Side-chain replacements in a nanobody against an Actinomycetes carrier domain-containing protein

The target was a carrier domain-containing protein from Actinomycetes: MNASPENAPSADERVLAVLRRTTLEIVPEVAPNSFTPERTLSDLGCNSIDRAEIVTLTMEELDIAVPVHEFHQGMDIGTLAALMRKQL

The starting nanobody, numbered sequentially along its chain, was: QVQLQESGGGLVQAGGSLRLSCTTSGFRFSVFPFSWFRQAPGEEREFVGAIRRKDGSTDYADSVEGRFTISRDNAKNTFYLQMNSLKTEDTAVYYCARRRPLFAVVYDDENVNVWGQGTQVTVSS

Modelled complex:
């Protein structure tokens, strides 16, 4: 173990954190504890416009670009995050 | 919790000026575009003006162009409506609004997702 904090966020954790924060900003009704990698944004009550905004604004914050055709209806949150992480 | 709170309304004489403020909390202010709307008694709510999220460009309804100015202060999470050369026709409840960030139909309220509670502006002759 080095002297650095063990809890420094990984790239995966950073992507999920920004995705979660953006989701809660766009759709405040989403319960914070319902945001898990196994769920889809649709499961949380996000409509197609919400999801487009969430994905786009998350990518802007992370300073990445993933082609729109890479995002498929029904992707779970974990898969969305993995797709974004590949561009970091 | 996402909140918008208007302030600065009141009674002013025609030809006068007022500055309305909309203070926001619970979200990243710089990420969203904003609008002002107003509603006079017996009228539908109407668009007054908007400010875009990226370049900060503004648009105004024809009836207020040249007299009203929207600005934003990202450090204070606040945006403003400066109203000059007020007319009695400007009497209304003024609402600030957060708009959807990617789908800008600037002139209607279809893309507003959070409203403030409103502040009364009364312009006396």
């Amino acid at each position: 173990m080095n002297a650095s904090p063990e809890n420094a966020p990984s790239a995966d954790e950073r992507v999920l954190a920004v995705l979660r924060r953006t989701t809660l900003e766009i759709v405040p009704e989403v319960a914070p504890n319902s945001f898990t990698p196994e769920r889809t944004l649709s499961d949380l009550g996000c409509n197609s416009i919400d999801r487009a905004e969430i994905v786009t604004l998350t990518m802007e914050e992370l300073d990445i670009a993933v082609p729109v055709h890479e995002f498929h209806q029904g992707m779970d949150i974990g898969t969305l995050a993995a797709l974004m992480r590949k561009q970091l | 919790q996402v909140q918008l709170q208007e302030s600065g309304g009141g009674l002013v004489q025609a030809g006068g000026s007022l500055r309305l403020s909309c203070t926001t909390s619970g979200f990243r202010f710089s990420v969203f575009p904003f609008s002002w709307f107003r509603q006079a008694p017996g009228e539908e709510r109407e668009f007054v003006g908007a400010i875009r999220r990226k370049d900060g460009s503004t648009d105004y309804a024809d009836s207020v162009e040249g007299r009203f100015t929207i600005s934003r202060d990202n450090a204070k999470n606040t945006f403003y409506l400066q109203m000059n050369s007020l007319k009695t026709e400007d009497t209304a409840v003024y609402y600030c609004a957060r708009r959807r960030p990617l789908f800008a139909v600037v002139y209607d309220d279809e893309n507003v997702n959070v409203w403030g509670q409103g502040t009364q502006v009364t312009v006396s002759s």

All structures and binding effects described here were inferred by computation, not measured.

Round 1 tried R28->T/P101->V, which was computed to be neutral against the reference (the best design so far, initially the starting nanobody). In CDR1, threonine gave up arginine's salt bridges to target E25 and E61, but hydrogen-bonded to E25 and removed a positive charge beside target R21. In CDR3, valine kept proline's contact with target L57, lost I26 and added a backbone hydrogen bond to E53. Gains and losses may have cancelled, and neither replacement was kept.

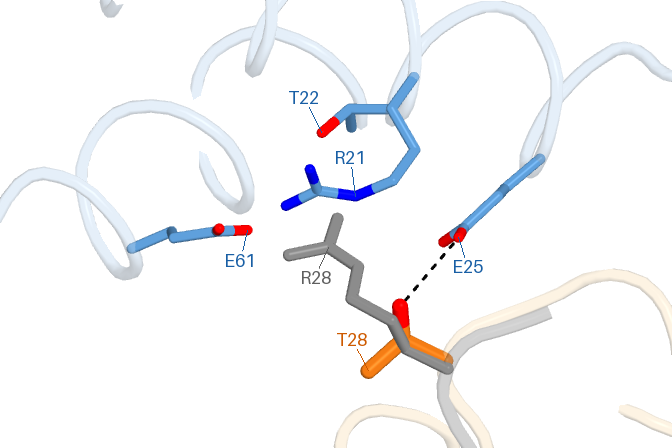
R28->T near target R21, T22, E25 and E61, with the old side chain gray, the new one orange and target residues blue. These views use one predicted model apiece and draw its polar contacts as dashes; the text goes by what most predictions agree on, which may be fewer bonds.

In round 2, V31->R/P101->V was computed to be favorable and became the reference. V31 in CDR1 had only rested against target L57. Arginine kept that contact, hydrogen-bonded to the L57 backbone and reached the helix's E60 and E61 with salt bridges. V101 behaved as in round 1, so the new charge pairing was the likelier source of the gain, though it was not tested alone.

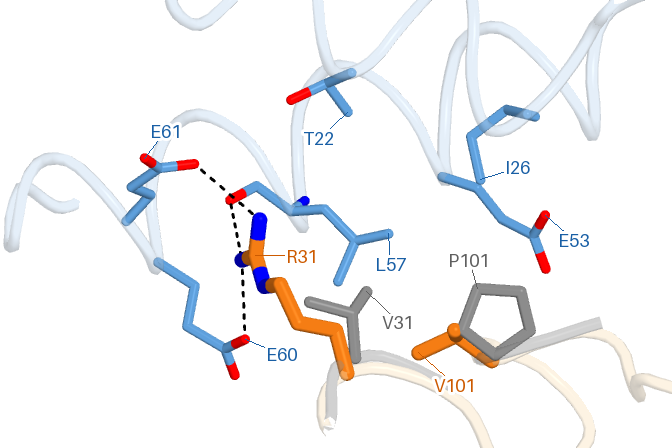
V31->R/P101->V with target E53, L57, E60 and E61.

Round 3, F32->M/V101->D, was computed to be strongly unfavorable. F32 had covered target I26 and L57, and V101 had also touched L57. The variant could not be placed reliably, so its contacts were unknown. Putting a carboxylate near target E53 while removing an aromatic ring from a hydrophobic patch was a plausible cause.

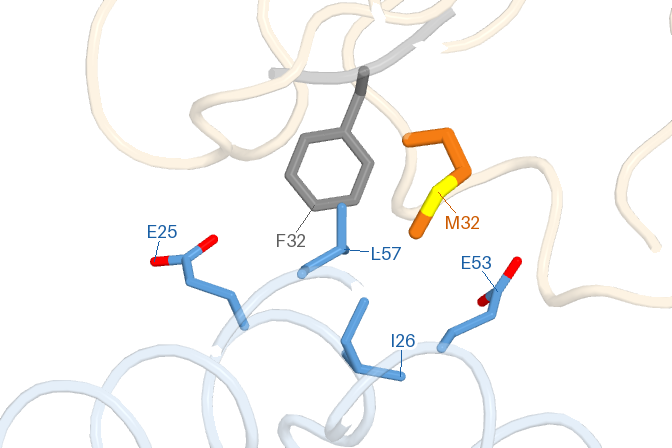
F32->M with target E25, I26, E53 and L57.

G26->A/R100->Y followed in round 4 and was computed to be very unfavorable. Binder position 26 only grazed the target as either residue. Tyrosine at CDR3 position 100 still lay against target I49 and E53, but could not reproduce arginine's salt bridges to D50 and E53, probably the main cost. Binder R31 also switched a salt bridge from target E60 to E25.

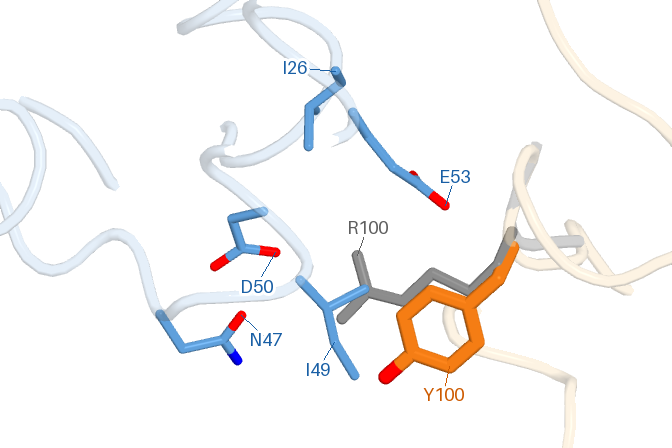
R100->Y with target I49, D50 and E53.

For round 5, the pair G26->I/R53->L was computed to be unfavorable. Isoleucine added packing against target E25, while leucine in CDR2 lost arginine's salt bridge to target E60 and found no stable partner. Binder R31 also lost its hydrogen bond to the target L57 backbone. The extra packing apparently did not cover these polar losses.

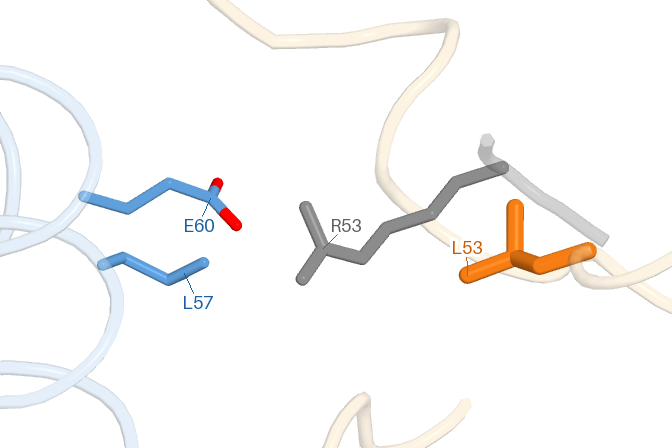
R53->L beside target L57 and E60.

Round 6 combined R31->S/R53->Y and was computed to be highly unfavorable. Both arginines had paired with target E60, and R31 with E61 as well. No dependable binding geometry emerged, but stripping two positive charges from opposite this acidic helix end would be expected to weaken binding.

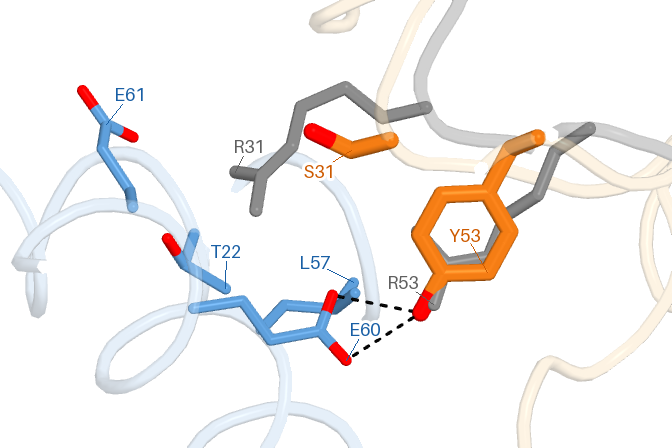
R31->S/R53->Y with target T22, L57, E60 and E61.

In round 7, R28->T/R31->L was computed to be strongly unfavorable. T28 again hydrogen-bonded to target E25, but leucine merely brushed E25 and L57. With both arginines gone, CDR1 had no salt bridges to target E25, E60 or E61, which likely explained the drop.

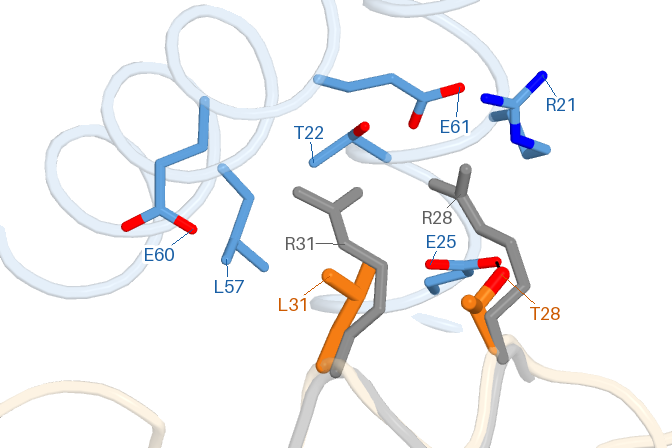
R28->T/R31->L with target E25, L57, E60 and E61.

The round 8 replacements, F27->Y/R100->Y, were computed to be unfavorable by a wide margin. F27 had leaned on target E25, and R100 had bridged to target D50 and E53. The new complex was too uncertain to interpret. The tyrosine shared with round 4 cast suspicion on position 100, without clearing Y27.

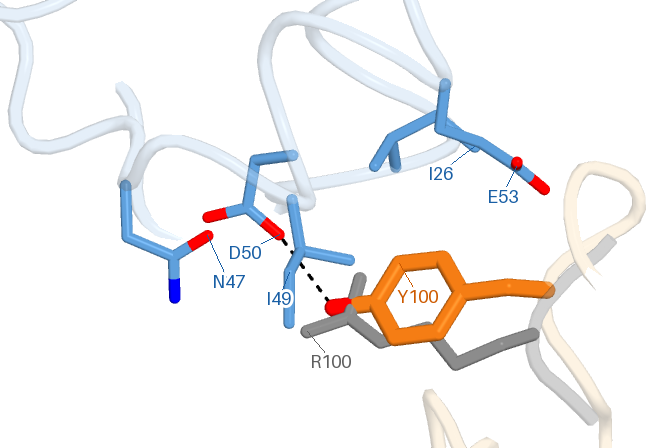
R100->Y near target N47, I49, D50 and E53.

Round 9 introduced R53->F/K54->V, computed to be very unfavorable. Both CDR2 residues had formed salt bridges with target E60, and neither hydrophobic substitute held a lasting contact. Binder L102 also slipped off target T56. Nonpolar side chains seemed a poor match for the carboxylate facing CDR2.

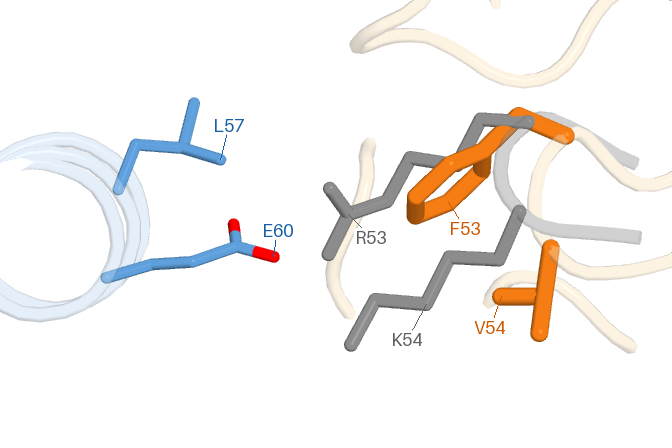
R53->F/K54->V beside target L57 and E60.

In round 10, R28->T/V105->D was computed to be favorable, and both were carried into the new reference. Threonine traded arginine's salt bridges for hydrogen bonding to target E25. Binder R31 shifted toward target R21 and T22, hydrogen-bonding to T22 and releasing E60. Position 105 in CDR3 had no persistent target contact before or after, so the contacts did not clearly explain the gain.

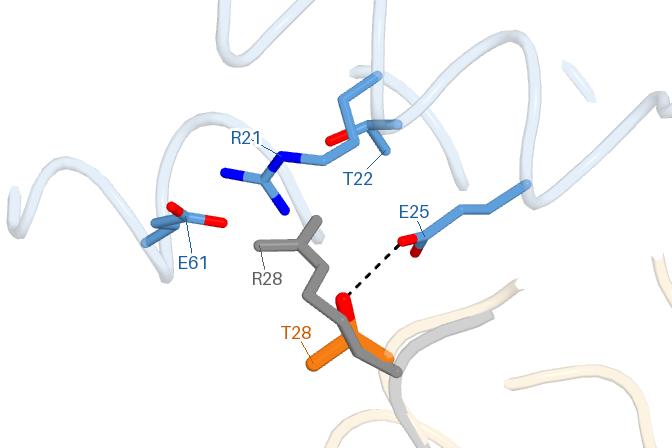
R28->T with target R21, T22, E25 and E61.

Round 11 tested R100->N/V101->N, which was computed to be strongly unfavorable. N101 preserved valine's contacts with target E53 and L57. N100, however, offered only a hydrogen bond to E53, where arginine had bridged to D50 and E53 and lain against I49. Lost charge and reach at position 100 were the more likely problem.

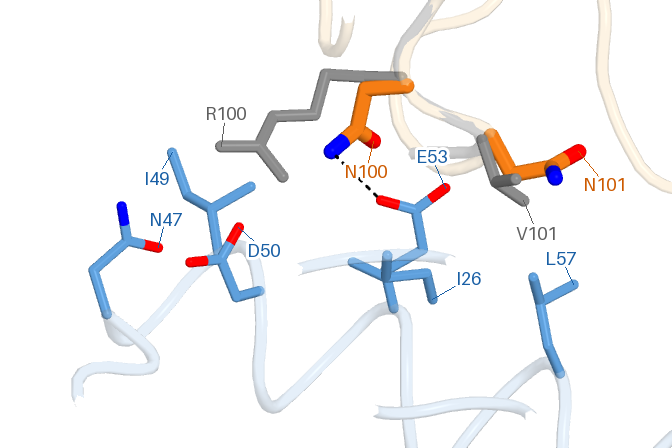
R100->N/V101->N with target I49, D50, E53 and L57.

R31->K/R53->E, in round 12, was computed to be highly unfavorable. Lysine kept the salt bridge to target E61 but lost arginine's contacts with T22, E25 and L57. The charge reversal in CDR2 removed a salt bridge to target E60 and may have added repulsion.

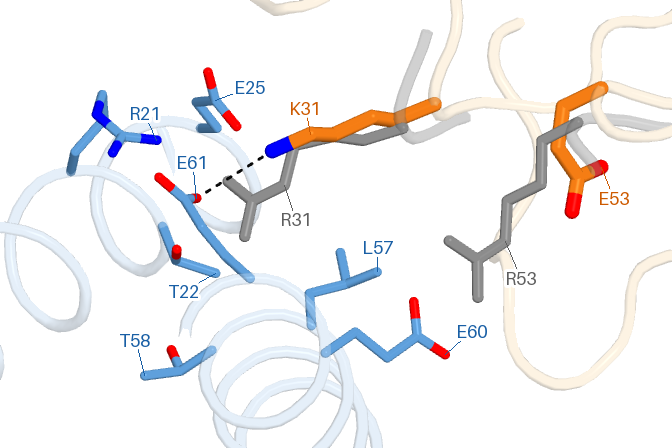
R31->K/R53->E with target T22, E25, L57, E60 and E61.

Round 13 made F27->L/R53->T, and the result was computed to be very unfavorable. Leucine sat against target E25 as phenylalanine had, whereas threonine no longer engaged target E60. That missing salt bridge was the visible difference, although losing the aromatic ring could also have mattered.

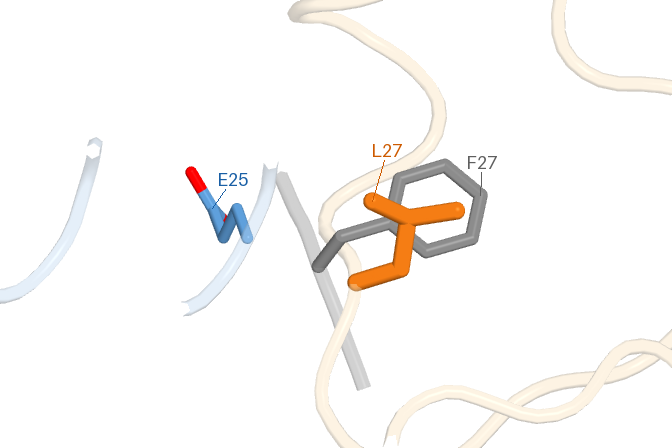
F27->L beside target E25.

In round 14, F32->Y/R100->K was computed to be unfavorable. Tyrosine retained the packing on target I26 and L57 and added a hydrogen bond to E25. Lysine touched target E53 but formed neither of arginine's salt bridges and lost I49. This suggested that position 100 needed the broad guanidinium group as well as a positive charge.

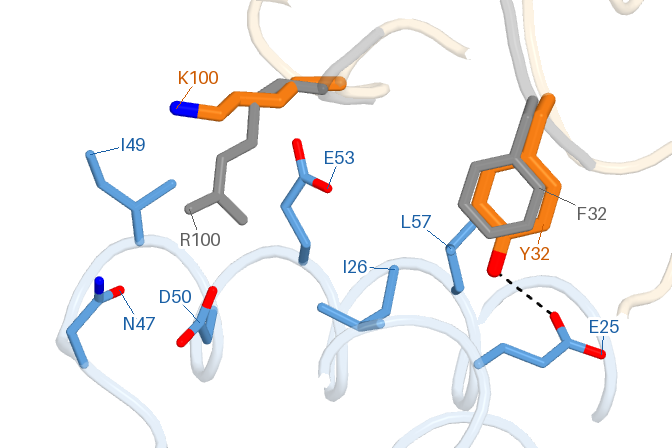
F32->Y/R100->K with target E25, I26, I49, D50, E53 and L57.

Round 15 brought F103->V/N113->R, which was computed to be favorable and became the reference. Valine kept phenylalanine's contact with target I49. N113, late in CDR3, had hardly reached target I26. Arginine there formed salt bridges with target E29 and D50, packed against V27 and hydrogen-bonded to the G45 backbone. Binder R98 also gained a hydrogen bond to the target I26 backbone, and binder N111 met target I49. The arginine's network probably drove the gain, though the replacements were not separated.

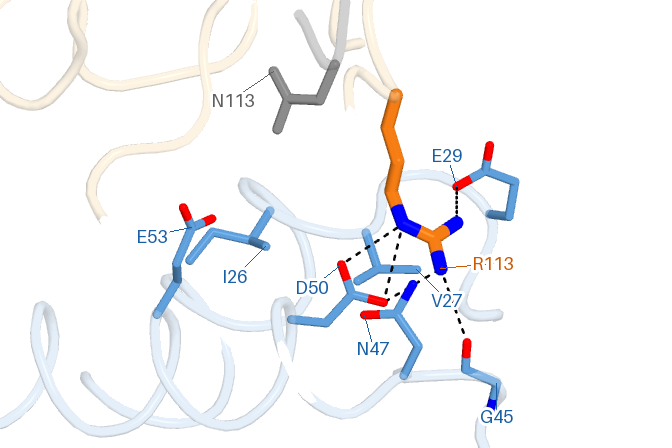
N113->R with target V27, E29, G45 and D50.

For round 16, R31->L/R113->N was computed to be strongly unfavorable. Leucine only skimmed target E25 and asparagine made no stable contact, so the salt bridges to target E25, E61, E29 and D50 disappeared together. Binder F27 and F32 also lost some packing, consistent with a loosening of CDR1.

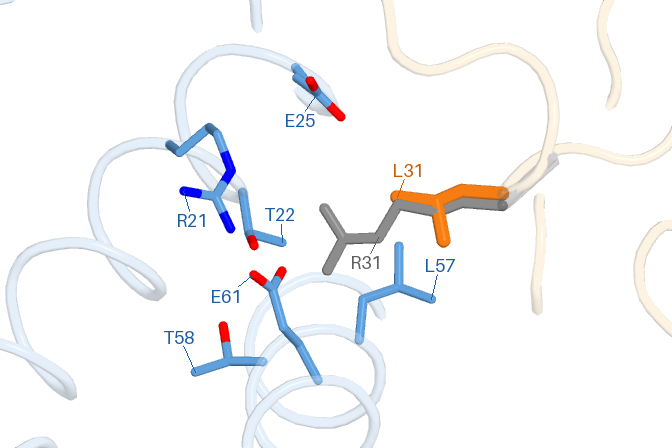
R31->L with target T22, E25, L57 and E61.

Round 17, T28->R/R113->Q, was computed to be unfavorable. R28 regained its salt bridges to target E25 and E61, along with its closeness to R21, while binder R31 moved from target T22 and E25 back to E60. Glutamine replaced the R113 network with a hydrogen bond to target E53. Extra charge in CDR1 apparently could not make up for that loss.

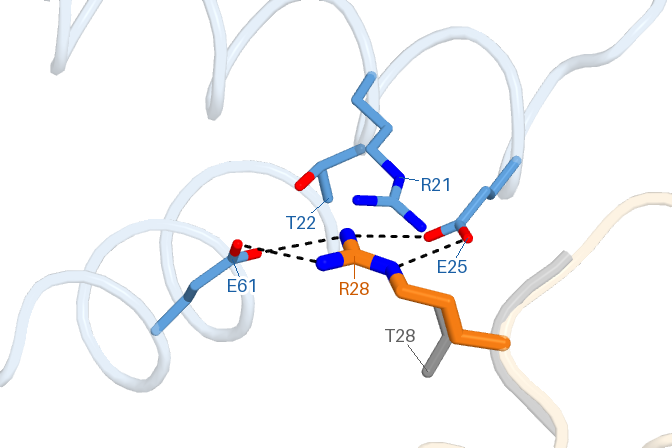
T28->R with target R21, T22, E25 and E61.

In round 18, R31->K/L102->N was computed to be neutral, leaving the reference unchanged. Lysine lost target T22 and L57 but this time held salt bridges to both E25 and E61. Asparagine gave up leucine's contact with target A52, stayed against E53 and hydrogen-bonded to the I49 backbone. Lysine's tolerance here hinted that R53->E had been the costlier part of round 12, though the backgrounds differed.

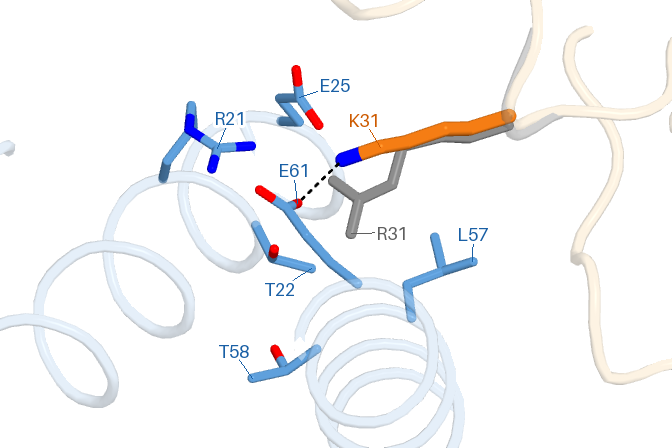
R31->K with target T22, E25, L57 and E61.

The best design was the round 15 reference, carrying R28->T/V31->R/P101->V/F103->V/V105->D/N113->R. It was computed to be far more favorable than the start, with a confidently predicted interface. Its sequence was: QVQLQESGGGLVQAGGSLRLSCTTSGFTFSRFPFSWFRQAPGEEREFVGAIRRKDGSTDYADSVEGRFTISRDNAKNTFYLQMNSLKTEDTAVYYCARRRVLVADVYDDENVRVWGQGTQVTVSS

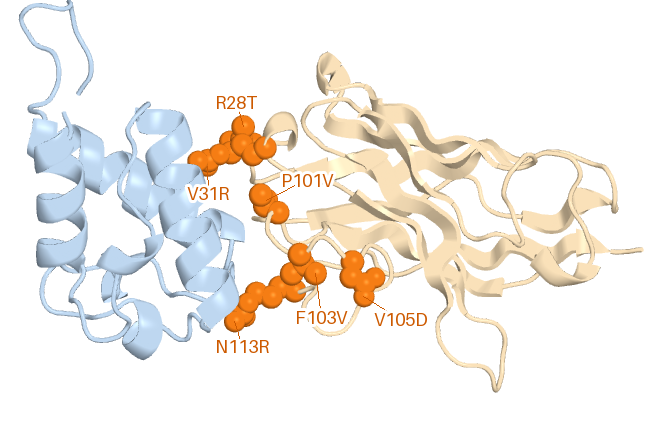
The whole final complex, with the target pale blue, the binder pale orange and side chains that differ from the start as orange spheres.

Overall, the predictions favored positive side chains placed against the target's acidic groups. Binder R31 served target E25 and E61, binder R53 and K54 served E60, R100 served D50 and E53, and R113 served E29 and D50. Lysine appeared tolerable at position 31 in one pairing but did not reproduce arginine's contacts at 100. More positive charge was not always preferred, since the best design had a small hydrogen-bonding threonine at 28 and an aspartate at 105, outside the contacts.

Between the charges, the models favored nonpolar packing, with binder F32 on target I26 and L57, V101 on L57, and V103 on I49. Position 102 seemed more permissive. The changes to avoid, by these predictions, were uncharged residues at 31, any tested substitute for arginine at 53, 100 or 113, and acidic residues facing target E53 or E60. Because every round changed two residues, these single-position preferences remained inferences.